# Editing a nanobody against a DUF4178 domain-containing protein from Streptosporangiaceae

Target sequence: MVGKRLIQVRRAFYEFEGTVERDEGLIELSFSDGVSVRFDVGADGESLATREGPWVDPFAPPHSIENEEYIRTHGKYSAFDVSVEDPYREMIGREVSGVHSVIEQMGHKCSGIVIEFGDLRLLIEVVADGLYVSYSGA

Starting nanobody, numbered sequentially along the chain: EVQLVESGGGLVQTGDSLRLSCAASGSILSSHTVAWFRQAPGKQRELVARVGRRGSTNYADFAKVRFTISRDTAKQTVYLQMSSLRPEDTAVYYCAVEWWAEFYWGQGTQVTVSS

This is the structural model for those sequences.
């Protein structure tokens, strides 16, 4: 991940009956070389899980009835492009300069990751079965 | 790898109650959104009920009065309590867990309600 240039950030937020819960949810980082990396809560609810490859937006407008039924029946973790929102806006176009794991419980589990974009830091972490993202700047 | 096993299905009469169980290894059922779906022959799979990571519940309209989803974190088990069963409730009932914004399915358990 170090040296890759960030071009897009998406979040998966839970949407139900017109309400979007923005407190937690999967984050996807996409880079200029075509690589995407996603982060979510691990199966144990405590560790950080990582997966390569882009998340397919379940609200992308296909014409098929089957895809509309899928959206209605699976609940509504929906993809939101947050690249133009703070703090992500300031990170777009920057290269990753560092990556650091967050180790909890005496070094037994990775519960988060810190991704550095020069003097900006993005913290992705699992807290209470949710995936939370925060930042700090210079 | 997520492995879910449904149980508790069977043949019952109209008006009966039935409790379905969903089990998995590990803690995934206590830490993630879990849902019950059903599929009758020749029909599309439809949501019955779901319970979110933090315990919020949602029900399909047909289920709001008669069905209850619950989670037992100590047993790593999610239940669907069904009451006042009707012939139209006849279906295969599937447990699903939401992870990576996708559903992972069990094999299903048959519920048959005779008139």

All structures and binding outcomes described here are predicted, and none is measured.

## Round 1: isoleucine in place of Ser27

Computed binding goes up with this edit, which is carried forward. In the nanobody's CDR1, Ser27 hydrogen-bonds to the backbone of target Asp44, whereas isoleucine rests against target Ala43. The pose also shifts, and binder Arg50 gains a salt bridge to target Glu24 while binder Arg54 loses one to target Asp23, so the benefit may not come from the nonpolar contact alone.

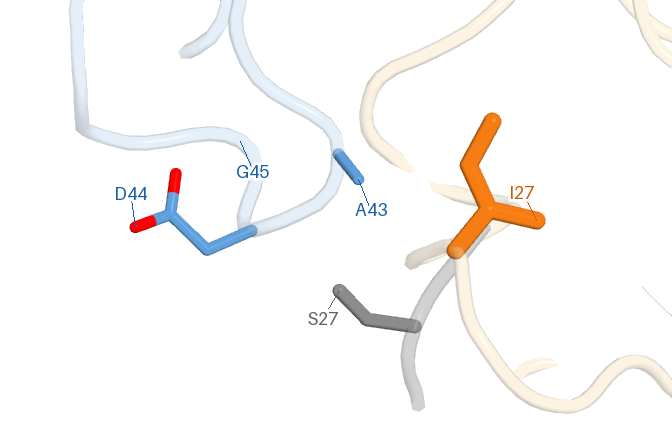
Isoleucine (orange) in place of Ser27 (gray), with target Ala43, Asp44 and Gly45 in blue. Throughout, dashed lines are the polar contacts of just the one model drawn; the text follows the consensus of the predictions, so the two can differ.

## Round 2: serine in place of Ile27, tryptophan in place of His32, tyrosine in place of Arg54

This variant is predicted to bind far worse than the current lead. Besides undoing the previous edit, it replaces the side chains that hydrogen-bond to target Gly42 (from His32) and to target Asp23 and Tyr132 (from Arg54). No reliable pose emerges, and the loss cannot be assigned to one edit.

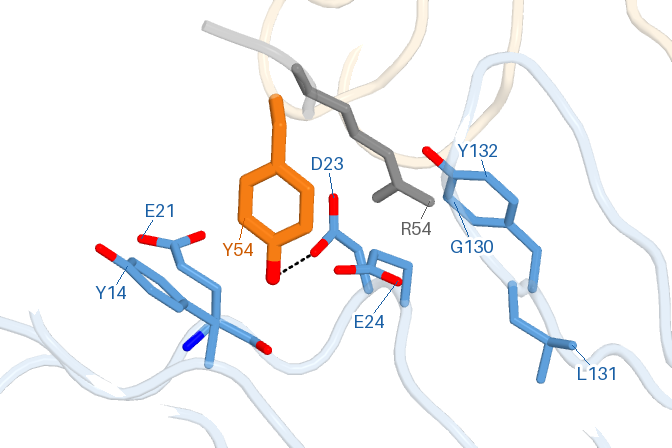
Tyrosine in place of Arg54, near target Asp23, Glu24 and Tyr132.

## Round 3: aspartate in place of Ser31, glutamate in place of Thr33, proline in place of Arg54

Together these edits are expected to reduce affinity sharply. In the current lead, Ser31 and Thr33 hydrogen-bond to target Asp129 and Glu24, respectively. The new acids may repel those partners, and proline cannot reproduce the hydrogen bonds of Arg54, but the variant's placement is too uncertain to confirm this.

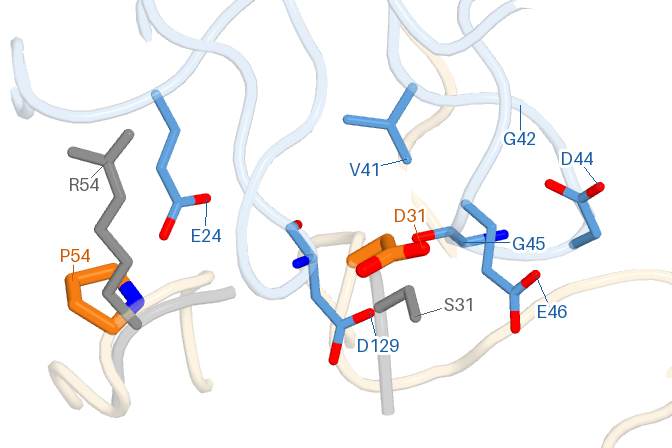
Proline in place of Arg54 and aspartate in place of Ser31, overlaid on the earlier pose, with target Glu24 and Asp129.

## Round 4: glutamine in place of Glu98

Computed binding goes down steeply with glutamine. Glu98, in CDR3, lies against target Tyr77 and close to the like charge of target Asp40, so neutralizing it might seem helpful. These contacts do not explain the result, and the variant has no dependable pose.

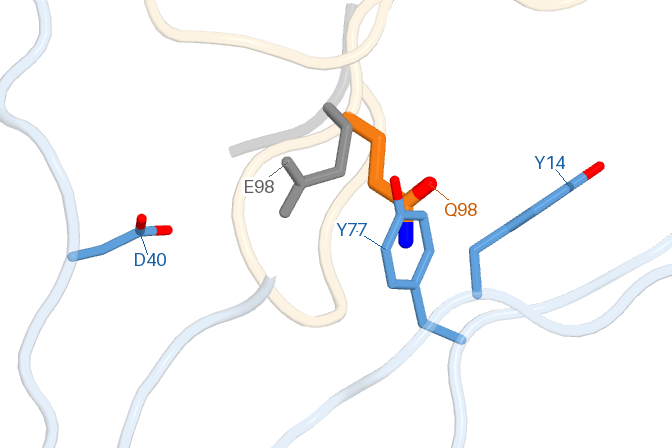
Glutamine in place of Glu98, overlaid on the earlier pose, with target Tyr14, Asp40 and Tyr77.

## Round 5: serine in place of Glu98, valine in place of Ala101, threonine in place of Glu102

The edited nanobody is predicted to bind much worse. Ala101 nestles against target Leu26, Trp55 and Tyr77, while binder Glu102 has no steady partner. Valine may be too bulky for that site, although the edit at 98 could equally be responsible, and no trustworthy complex is available to decide.

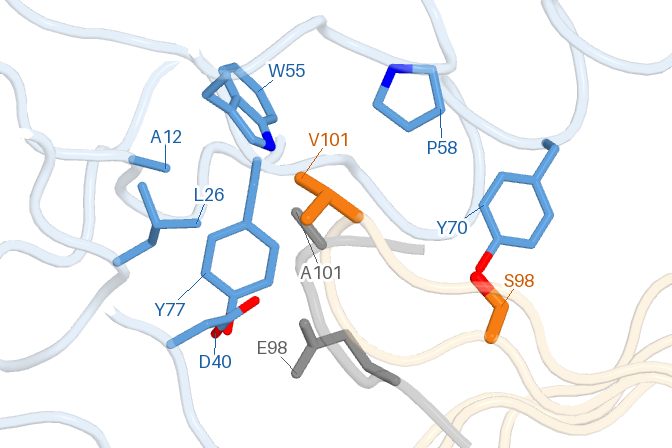
Valine in place of Ala101 and serine in place of Glu98, near target Leu26, Asp40, Trp55 and Tyr77.

## Round 6: serine in place of Thr33

Serine is expected to enhance affinity and joins Ile27 in the current lead. Threonine hydrogen-bonds to target Glu24, whereas serine makes no stable target contact here, so the contacts leave the gain unexplained.

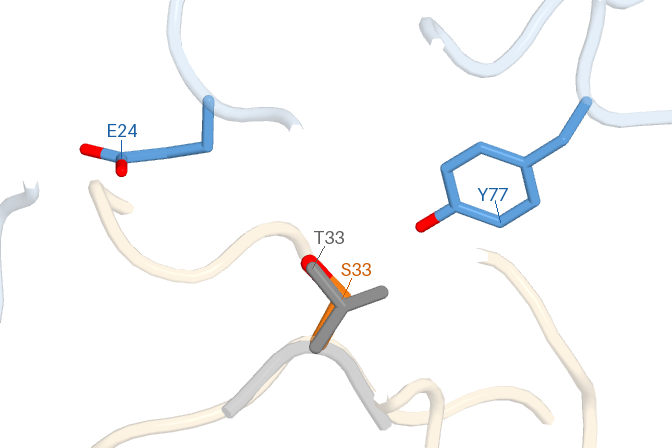
Serine in place of Thr33, with target Glu24 and Tyr77.

## Round 7: tyrosine in place of Arg53

With this single edit, computed binding goes far down. Arg53, in CDR2, forms salt bridges with target Glu24 and Asp40. Neutral tyrosine cannot, which may leave nearby acidic groups uncompensated, and the variant cannot be placed with confidence.

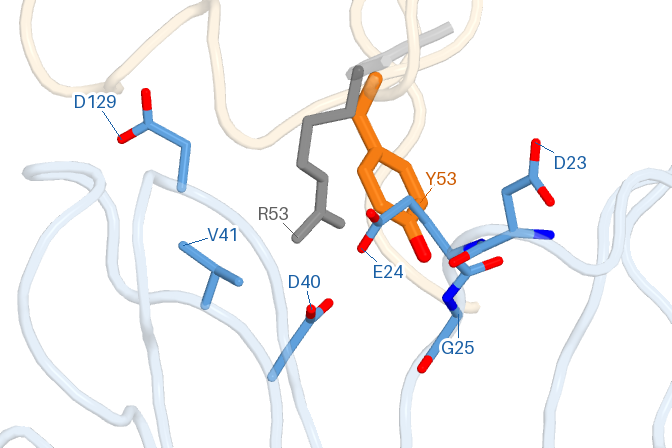
Tyrosine in place of Arg53, overlaid on the earlier pose, with target Glu24, Asp40 and Val41.

## Round 8: methionine in place of Ile28, tyrosine in place of Arg53, alanine in place of Glu98

This combination is predicted to bind better and becomes the current lead. Met28 keeps the backbone hydrogen bond with target Ala43 and extends its packing from target Asp44 to Gly45. Tyr53 lies against target Glu24 and Gly130, and Ala98 retains contact with target Tyr77.

The tyrosine that is so costly alone is therefore tolerated in company. One inference is that Arg53 offsets the charge of binder Glu98 near target Asp40 and becomes dispensable once that acid is gone, but no variant isolates this pairing.

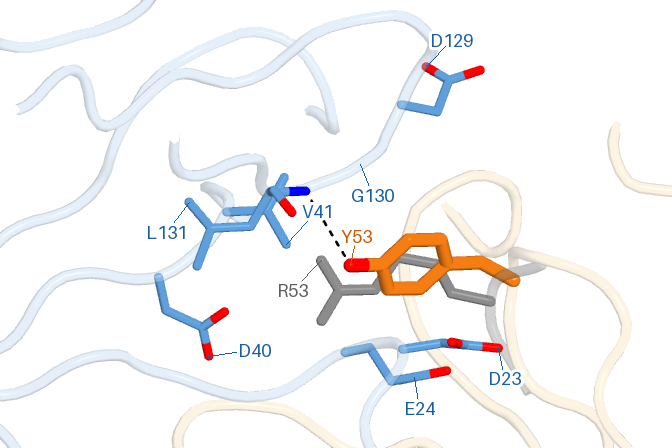
Tyrosine in place of Arg53, near target Glu24, Asp40 and Gly130.

## Round 9: glutamate in place of Arg54

Computed binding stays about level, and the edit is not kept. Arg54 hydrogen-bonds to the backbones of target Asp23 and Leu131, whereas glutamate brings a like charge near Asp23. New hydrogen bonds from binder Ser30 to target Asp129 and from binder Tyr53 to target Asp23 may compensate.

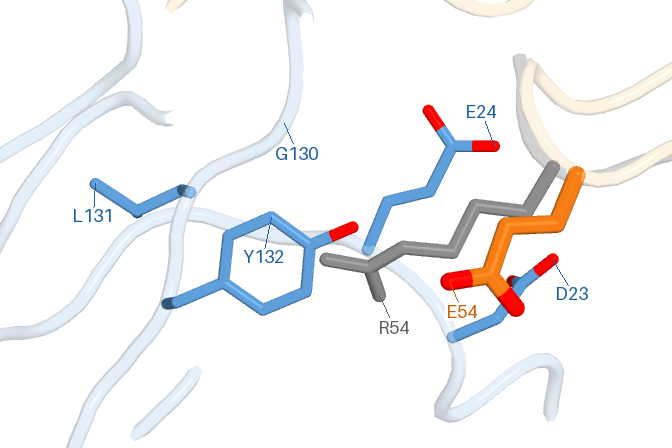
Glutamate in place of Arg54, near target Asp23, Leu131 and Tyr132.

## Round 10: glutamate in place of His32, histidine in place of Gly52, glutamine in place of Trp100

These edits are expected to reduce affinity greatly. Trp100 covers target Arg38 to Asp40 and Ala49 to Arg51, His32 touches target Val41 and Ala43, and Gly52 only grazes the target. Losing the broad tryptophan ring is a plausible cause, though it is not tested alone and the new pose is unresolved.

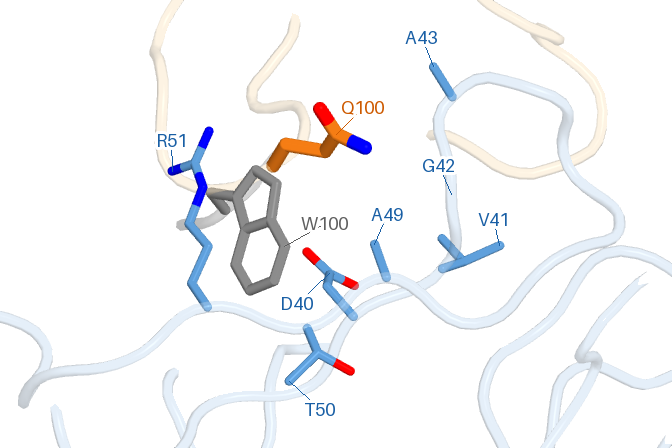
Glutamine in place of Trp100, overlaid on the earlier pose, with target Asp40, Ala49, Thr50 and Arg51.

## Round 11: isoleucine in place of Gly52, tryptophan in place of Tyr53, threonine in place of Arg54

Computed binding goes up, and all three edits enter the current lead. Ile52 reaches target Glu21, while Trp53 spreads over target Asp129, Gly130 and Tyr132 and hydrogen-bonds to the backbone of target Asp23. Thr54 makes no lasting contact. The larger side chains at 52 and 53 plausibly more than repay the contacts lost with Arg54.

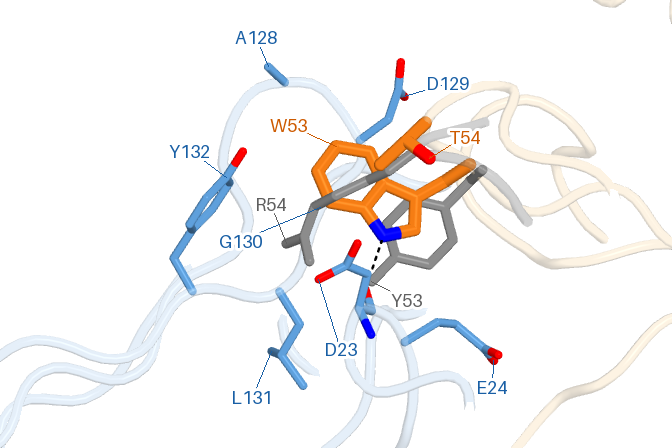
Tryptophan in place of Tyr53 and threonine in place of Arg54, near target Asp23, Asp129, Gly130 and Tyr132.

## Round 12: threonine in place of Ser30, lysine in place of Tyr59, arginine in place of Trp99

Far worse binding is predicted for this set, with no credible pose. Ser30 hydrogen-bonds to target Asp129, and Tyr59 only brushes target Phe16. Trp99 hydrogen-bonds to the backbone of target Val41 and lies over Gly42 and Ala43 beside it, a fit that flexible arginine may be unable to copy.

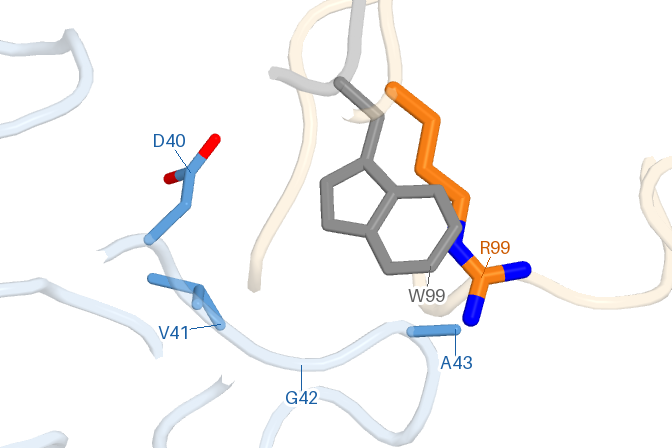
Arginine in place of Trp99, overlaid on the earlier pose, with target Val41, Gly42 and Ala43.

## Round 13: valine in place of Arg50, asparagine in place of Trp53, leucine in place of Tyr59

Here computed binding goes down by a wide margin. Val50 loses the arginine's salt bridge to target Glu24 and its contacts with target Tyr14 and Tyr77. Asn53 touches only target Glu24, and Leu59 remains peripheral. The shorter side chains at 50 and 53 probably give up too much of the interface.

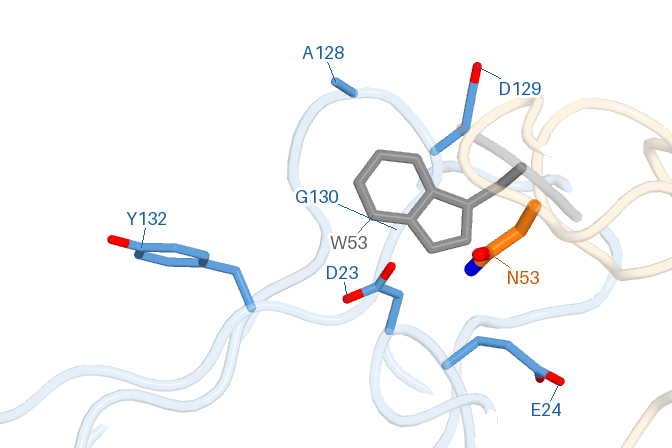
Asparagine in place of Trp53, with target Glu24, Asp129, Gly130 and Tyr132.

## Round 14: proline in place of His32

Proline is expected to reduce affinity severely. His32 now hydrogen-bonds to the backbones of target Val41 and Gly42. Proline has no hydrogen-bond donor and may also distort CDR1, although the variant's structure is too uncertain to show this.

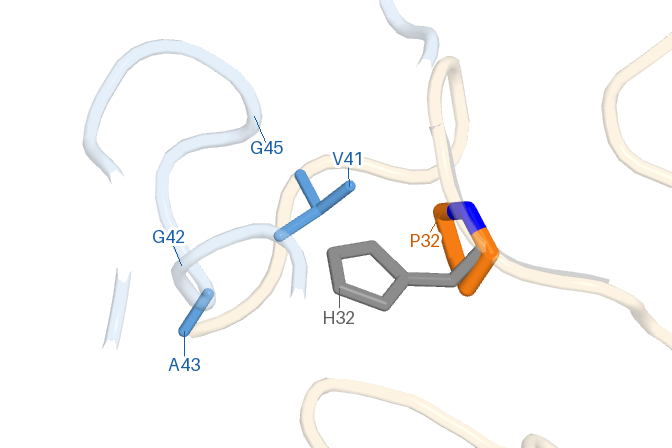
Proline in place of His32, overlaid on the earlier pose, with target Val41, Gly42 and Ala43.

## Round 15: glycine in place of Ser33, leucine in place of Tyr59, tyrosine in place of Phe103

This variant is predicted to bind worse and is set aside. Glycine removes the hydrogen bond that Ser33 by now makes to target Tyr77, and Leu59 has no steady contact. Tyr103 still meets target Tyr14 and Tyr77 but no longer His74. Either the lost bond or the lost packing could contribute.

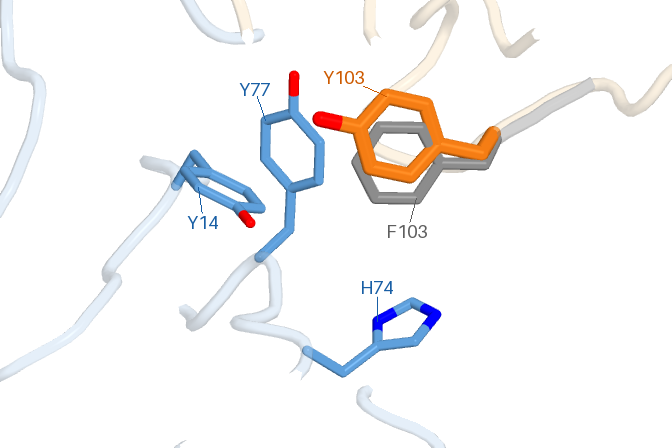
Tyrosine in place of Phe103, with target Tyr14, His74 and Tyr77.

## Round 16: aspartate in place of Gly26, methionine in place of Ser30, tryptophan in place of Arg50

Computed binding goes down heavily, leaving no convincing pose. Gly26 hardly meets the target, but Ser30 hydrogen-bonds to target Asp129 and Arg50 pairs with target Glu24. Bulky, largely nonpolar replacements probably suit these acidic partners poorly.

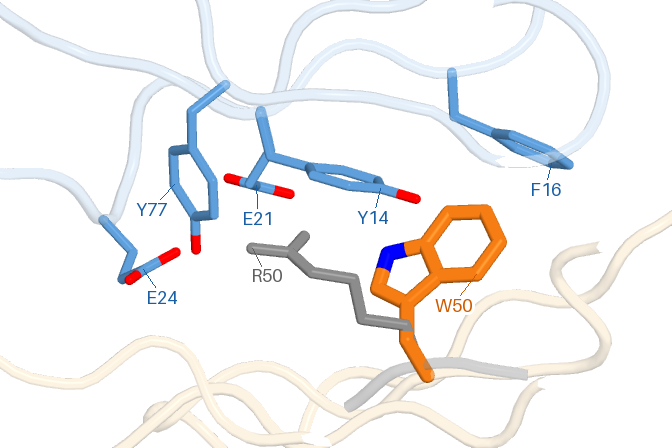
Tryptophan in place of Arg50, overlaid on the earlier pose, with target Tyr14, Glu24 and Tyr77.

## Round 17: glutamate in place of Phe103

With glutamate, the nanobody is predicted to bind far worse. Phe103 sits among the rings of target Tyr14, His74 and Tyr77. The new contacts cannot be modelled reliably, but a carboxylate would presumably lose that aromatic packing and be costly to bury.

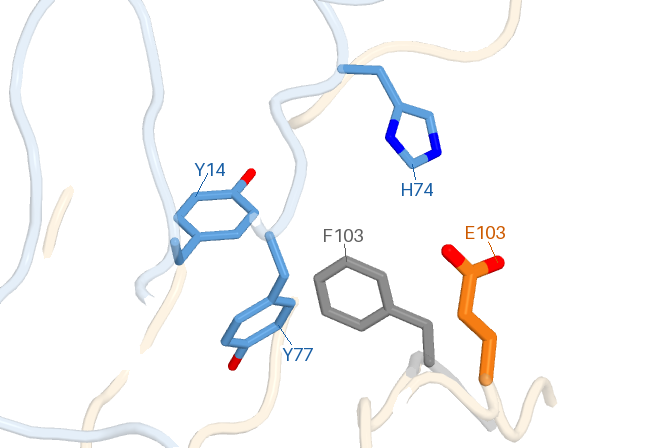
Glutamate in place of Phe103, overlaid on the earlier pose, with target Tyr14, His74 and Tyr77.

## The resulting design and what the target favors

The best design is that of round 11, which is predicted to bind far better than the starting nanobody. It carries Ile27, Met28, Ser33, Ile52, Trp53, Thr54 and Ala98.

Final sequence: EVQLVESGGGLVQTGDSLRLSCAASGIMLSSHSVAWFRQAPGKQRELVARVIWTGSTNYADFAKVRFTISRDTAKQTVYLQMSSLRPEDTAVYYCAVAWWAEFYWGQGTQVTVSS

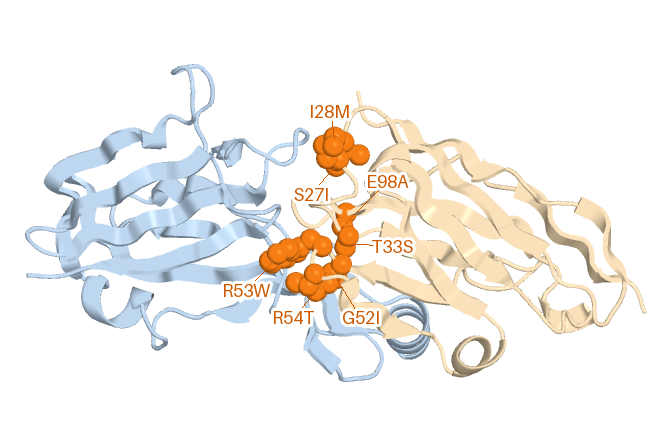
The final complex, with the target pale blue, the binder pale orange and side chains that differ from the start as orange spheres.

The predictions favor large aromatic side chains in CDR3: Trp99 over target Val41 to Ala43, Trp100 across the strands bearing target Arg38 and Arg51, and Phe103 among target Tyr14, His74 and Tyr77. Small alanines at binder positions 98 and 101 fit alongside them. In CDR1, they favor nonpolar residues at 27 and 28 against the target's Ala43 loop, His32 bonded to the target backbone, and serine at 33. In CDR2, they favor Arg50 opposite target Glu24, with Ile52 and Trp53 supplying packing, while position 54 is more permissive.

The predictions disfavor proline at binder position 32, glutamine at 98, glutamate at 103, and combinations that remove Arg50, Trp99 or Trp100. An aromatic residue at 53 is favored only in designs that also carry Met28 and Ala98, so these edits are best considered together.